Side-chain changes in a minibinder against a DnaA C-terminal domain

The target is a Chloracidobacterium sp. protein containing the C-terminal domain of the chromosomal replication initiator DnaA. The site spans several helices, adjoining loops and both ends of the chain shown.

Target sequence: MLLLPFDADLLLNVIEQVFEMERENFFGSGKNKRIITAKEVFILIGKESGATITEMSRIVGLDQSNAGRRFDAARQKCKTDPEFESTWKKVQEQYKQRIALSHV

Starting binder, 70 residues: NLPKLSPEQRKKLERTLRALQARAEYLRRNLEEGMPRAGKHAKQYEIAQNIFYEQYQRRIAQAKRILAAQ

Predicted structure:
């Protein structure tokens, strides 16, 4: 039962654990595929949890059009890329477990 | 609009509110005291920390509204 809004700080903690990634590296720029994938998973779950693309873009450090493209790509990867889907589900499950413990 | 809570759910929300307040205070201190090192790291990290603090304030406000409606 969800009584409280999206917790981006907690989601990022889960992503750090699943991706074995230091938090400051998540905010790095560039074309590192692992960081791009982490941001895609973050944006996908954030949107799923009621956040806007604008809000997600500000957190991950992408302009709004780029964040929208990452969201669209992530949605397609959930359907077409088994490795991405597996990672996304692992993060989603752990986040849901943690968010449930932090409300009701 | 706002849910009615069982006594057990109310107690759990009160504990959650205290945890949210503690986490918000931790973030506030990091932003005021520890964030000189954010200039050595990505500026984006500092921006995100401020957004997280805002989110905790919204979660705190919502928890208080629900409790007040009981």
């Amino acid at each position: 039962m969800l009584l409280l809004p999206f917790d981006a700080d907690l989601l990022l903690n889960v992503i750090e654990q699943v991706f074995e990634m230091e938090r400051e590296n998540f905010f790095g720029s560039g074309k590192n595929k692992r960081i791009i994938t982490a941001k895609e998973v973050f944006i996908l779950i954030g949107k799923e949890s009621g956040a806007t693309i604008t809000e997600m873009s500000r957190i991950v450090g992408l302009d709004q059009s780029n964040a929208g493209r990452r969201f669209d790509a992530a949605r397609q990867k959930c359907k077409t890329d088994p490795e991405f889907e597996s990672t996304w589900k692992k993060v989603q499950e752990q986040y849901k477990q943690r968010i449930a413990l932090s409300h009701v | 609009n706002l849910p009615k809570l069982s006594p057990e759910q109310r107690k759990k929300l009160e504990r959650t509110l205290r945890a949210l307040q503690a986490r918000a205070e931790y973030l506030r201190r990091n932003l005021e005291e520890g964030m000189p090192r954010a200039g050595k790291h990505a500026k984006q990290y500092e921006i995100a920390q401020n957004i997280f603090y805002e989110q905790y304030q919204r979660r705190i406000a919502q928890a208080k509204r629900i409790l007040a409606a009981q």

The binder's second helix sets Q44, Y45 and A48 against target F27, and F52 against target A8, D9, L12 and I59. From the first helix, binder R23 pairs with target D9, while Q9, K12 and T16 meet the target's C-terminal tail. Target residues are always labelled as such, and all others are the binder's.

The structures and outcomes described here are computed, not measured. Each round is compared with the parent, the best design up to that point.

1. P3V/H41N gives a predicted gain and becomes the parent. In the loop between the helices, H41 only grazes target E24, whereas N41 hydrogen-bonds to that residue's backbone and rests on target F27. Position 3 makes only glancing contact before and after. The compact amide is thus the likelier contributor, though neither change is tested alone.

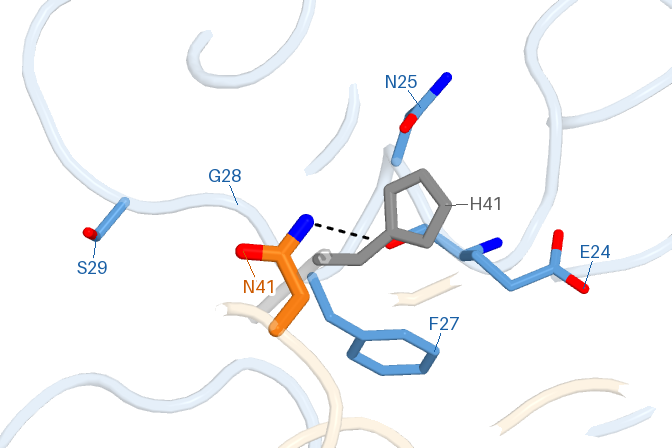
H41N near target E24 and F27, with the old binder laid onto the new pose, the old side chain gray, the new one orange and target residues blue. The close-ups each come from a single predicted structure, whose polar contacts are dashed; the text counts only contacts that most of the models share.

2. R37K scores level with the parent and is not kept. Arginine, at the end of the first helix, forms salt bridges with target E22 and E24. Lysine retains only the latter, which suggests that the bridge to target E22 adds little.

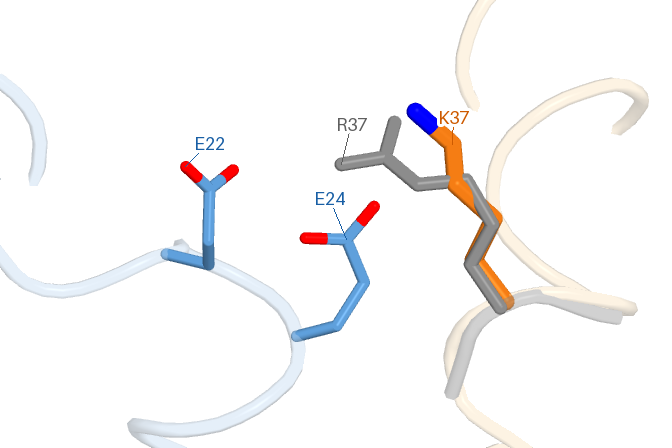
R37K beside target E22 and E24.

3. N41H/Q44R comes out far behind in the prediction. H41 gives up the backbone hydrogen bond to target E24. R44 still lies against target F27 and G61, but loses glutamine's contact with target V60 and its bonds to the backbone of target R58 and I59. Arginine may be too long for that spot, although the blame cannot be divided between the changes.

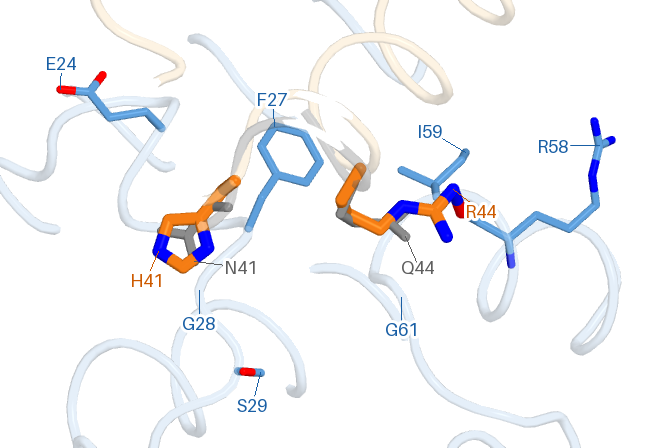
N41H/Q44R with target E24, F27, R58, I59 and G61.

4. Q49M leaves predicted affinity about unchanged, so the parent stays. Glutamine, on the second helix, hydrogen-bonds to target R23, which methionine merely brushes. That bond appears dispensable.

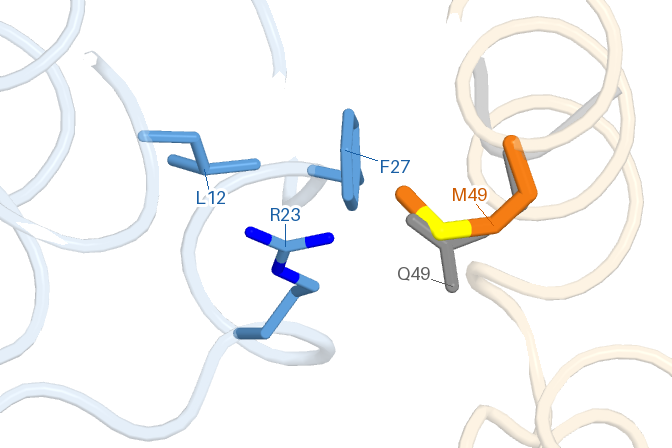
Q49M near target L12, R23 and F27.

5. Q44M/Q62F is expected to reduce affinity. Methionine is close to glutamine in size, but has no amide to bond with the backbone of target R58 and I59. Further along the second helix, F62 loses the contact Q62 makes with target L2. Either could matter, but both replacements of Q44 so far lose the same bonds.

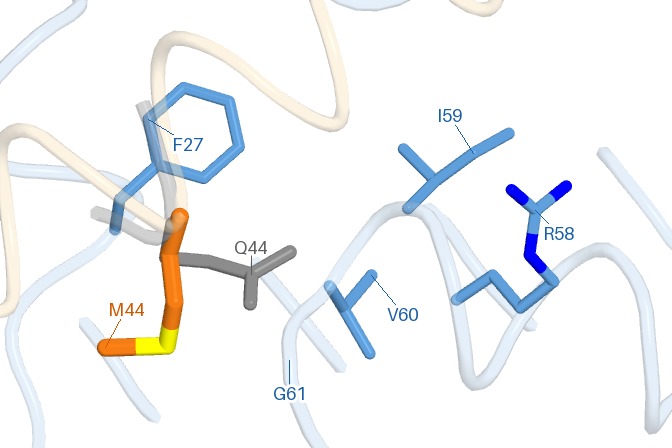
Q44M among target F27, R58, I59, V60 and G61.

6. I66V makes no clear difference to the prediction and is dropped. Near the binder's C terminus, isoleucine scarcely reaches target M1 and valine has no lasting contact, so there is probably little to lose.

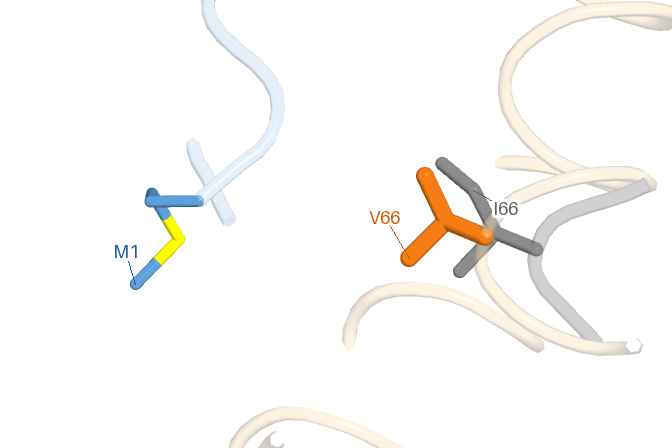
I66V with target M1.

7. Y45G scores below the parent. The tyrosine lies across target R23, E24 and F27, while glycine keeps only a trace of contact with the last. The missing ring surface is the likely cost, and glycine may also loosen the second helix.

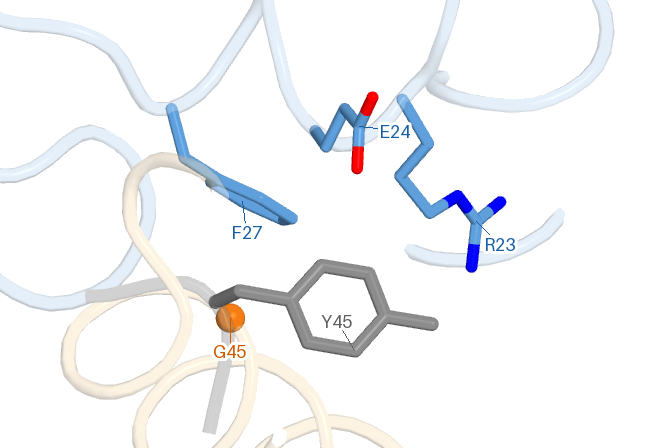
Y45G facing target R23, E24 and F27.

8. R23V/I51L brings a predicted loss. Valine cannot replace the salt bridge from binder R23 to target D9, and Q9 and K12 lose contacts with the target's tail. Leucine sits on target R58 and I59 as isoleucine does. The lost charge pair is the more visible explanation, but a poorer fit at position 51 is not excluded.

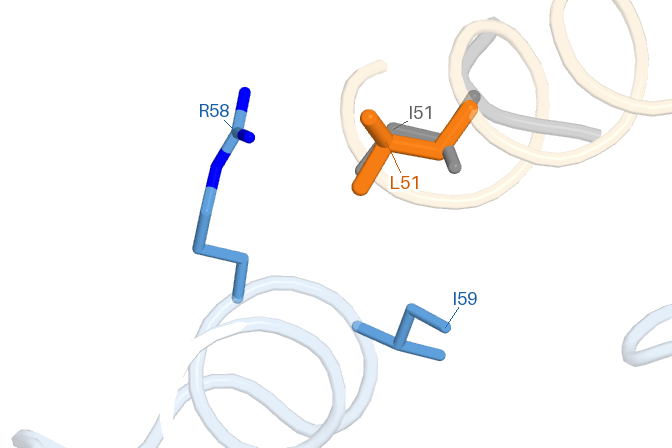
I51L against target R58 and I59.

9. R23W/A63W scores far below the parent. W23 hydrogen-bonds to target D9 but offers no complementary charge. Where A63 has no stable contact, W63 skims target S102 and H103, and Q9 and K12 again lose tail contacts. Lost charge and added bulk may both contribute.

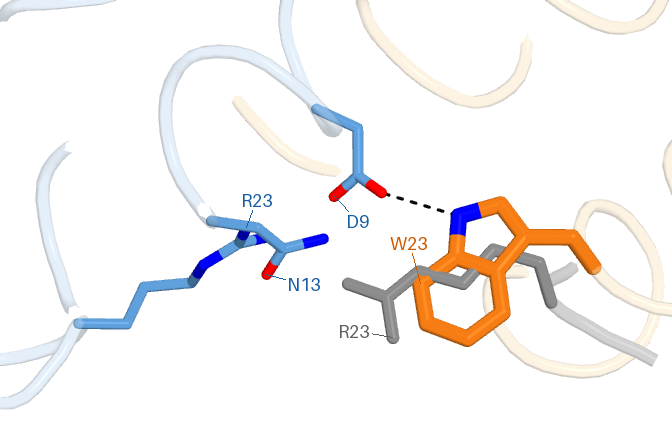
R23W with target D9, N13 and R23.

10. A48M/Q62L produces a large predicted loss. Methionine keeps alanine's contacts with target F27 and I59 and adds target L12, while L62 lets go of target L2. L13, L27 and A38 also lose contacts, so the longer side chain at position 48 may wedge the surfaces apart, though its effect is not isolated.

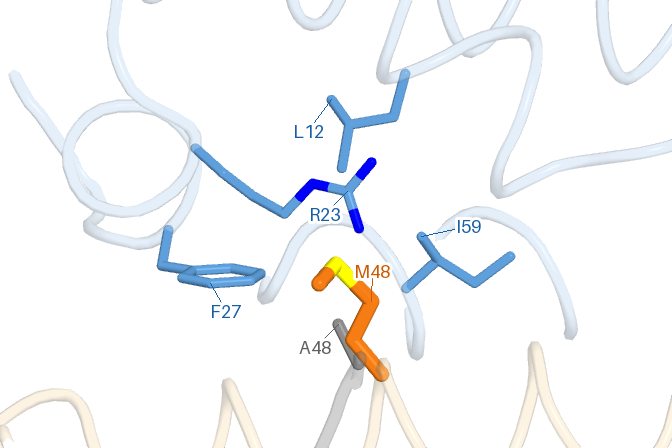
A48M among target L12, R23, F27 and I59.

11. R37N/F52K is expected to reduce affinity sharply. In the parent, R37 pairs with target E22 and E24, and F52 covers a largely nonpolar patch around target L12 and I59. The variant cannot be placed reliably on the target, so it offers no contacts to interpret.

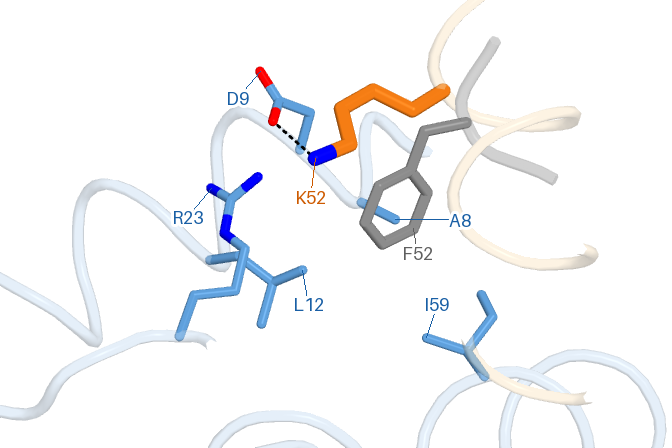
F52K near target A8, D9, L12 and I59.

12. F52K alone also falls far behind in the prediction, again without a dependable binding mode. This change is therefore sufficient for a large loss. Burying a charge against target A8, L12 and I59 presumably costs more than nearby target D9 can repay.

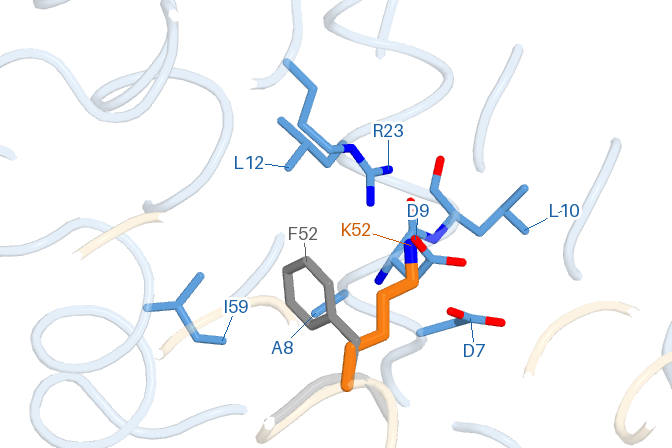
F52K laid onto the earlier design's pose, with target A8, D9, L12 and I59.

13. T16I is expected to enhance affinity and is carried forward. The parent's threonine only just reaches target S102 and V104, whereas isoleucine settles against target S102. A larger nonpolar side chain seems to fit the tail better, even though some contacts lapse elsewhere, including the bridge from R37 to target E22.

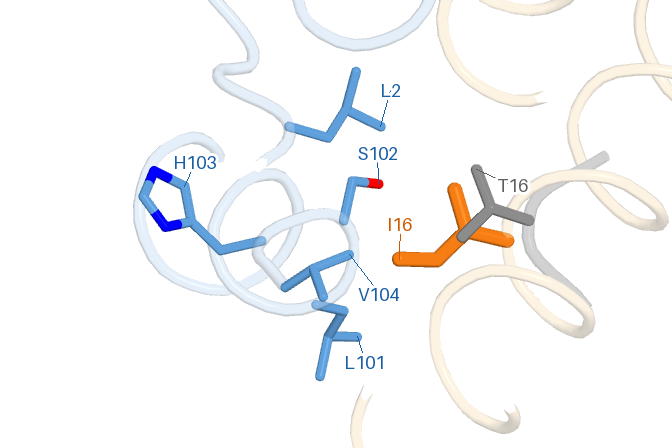
T16I beside target S102, H103 and V104.

14. R37K, now on the parent carrying I16, again ties in the prediction and is left out. Lysine touches target E24 without arginine's salt bridge, so this charge pair also seems to matter little.

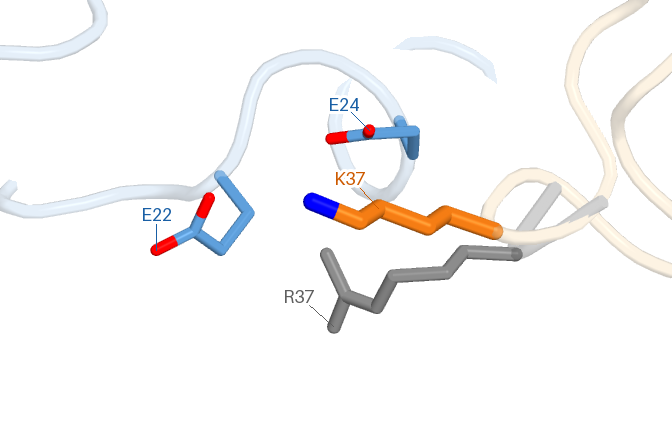
R37K with target E22 and E24.

15. K12R/R37K scores about the same as the parent, which stands. R12 keeps lysine's bond to the backbone of target H103, adds another to that of target A100, and leans on target H103 and V104. K37 hardly meets target E24. The extra tail contacts bring no evident net benefit.

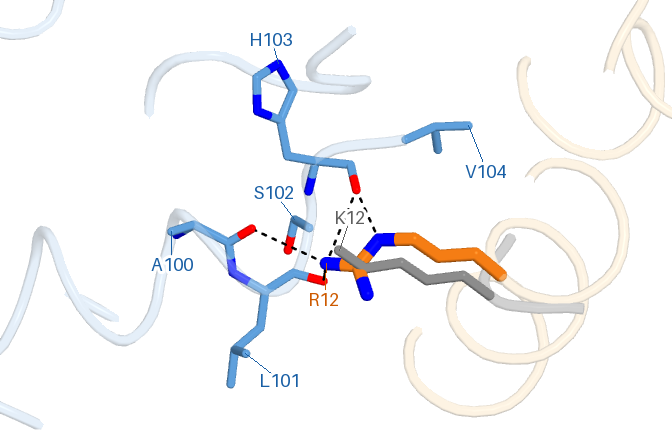
K12R along target A100, H103 and V104.

16. P36R comes out ahead in the prediction and becomes the parent. Neither residue holds a contact with the target. Nearby, R37 gains packing against target E24 while N41 loses its bond there, and farther off R59 reaches target L3. These shifts do not clearly explain the gain, though removing proline may relax the end of the first helix.

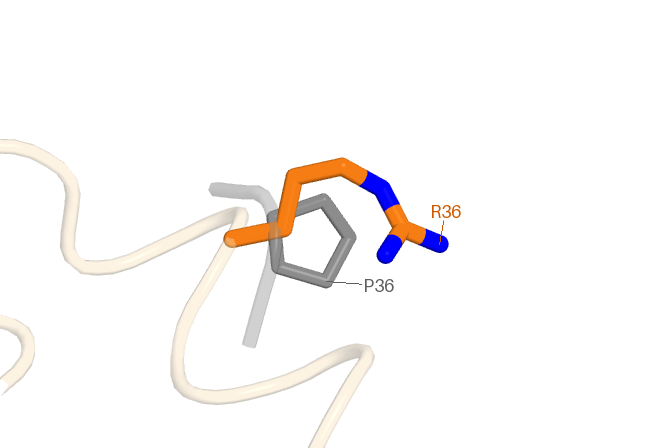
P36R, with no target residue close enough to be drawn.

17. L5Y/A38Y gives a large predicted loss. Y5, in the N-terminal loop, lies more fully on target V104 than leucine does, and Y38 contacts target E24 as alanine does. Other contacts are both gained and lost, leaving no clear cause. One or both rings may be too bulky.

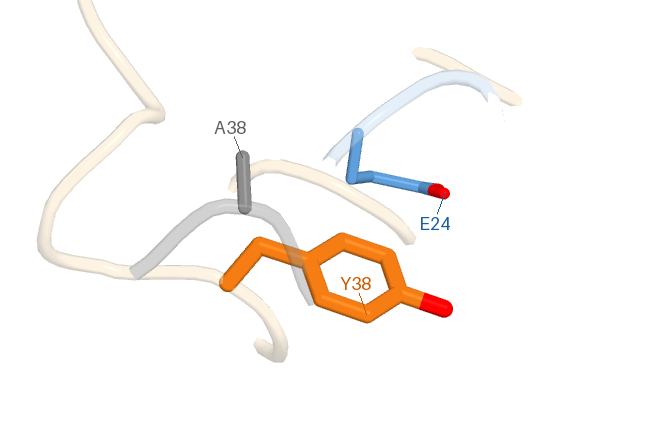
A38Y next to target E24.

The best design is the parent from round 16, which carries P3V/T16I/P36R/H41N. It scores far above the start, and its interface is predicted with confidence.

Final sequence: NLVKLSPEQRKKLERILRALQARAEYLRRNLEEGMRRAGKNAKQYEIAQNIFYEQYQRRIAQAKRILAAQ

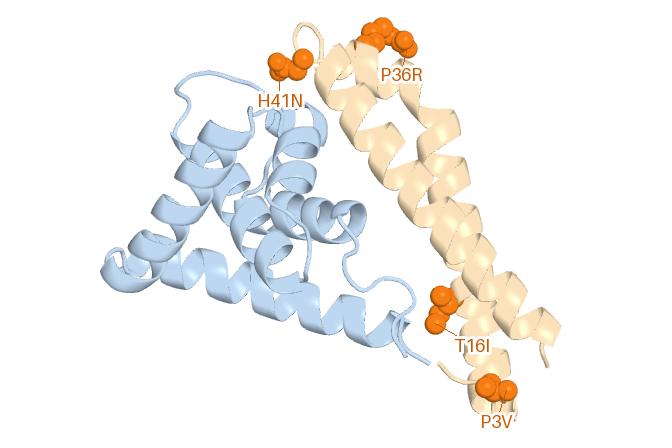
The final complex, with the target pale blue, the binder pale orange and the side chains that differ from the start as orange spheres.

Against this target, the predictions favor a second helix with an aromatic core: F52 on the patch around target L12 and I59, and Y45 across target R23, E24 and F27. Single changes support both positions. Paired changes suggest, less firmly, keeping a small residue at 48, glutamine at 44 to bond with the backbone of target R58 and I59, and a positive charge at 23 opposite target D9.

Around that core, they favor isoleucine at 16 against the target's tail, arginine over proline at 36, and asparagine at 41 together with valine at 3. Positions 12, 37, 49 and 66 tolerate the similarly sized replacements tried, without predicted benefit. The clearest things to avoid are a lysine in the nonpolar patch and stripping the ring from position 45. Extra bulk at 5, 38, 48 or 63 also deserves caution, since each appears in a pair that scores far below its parent despite making new contacts.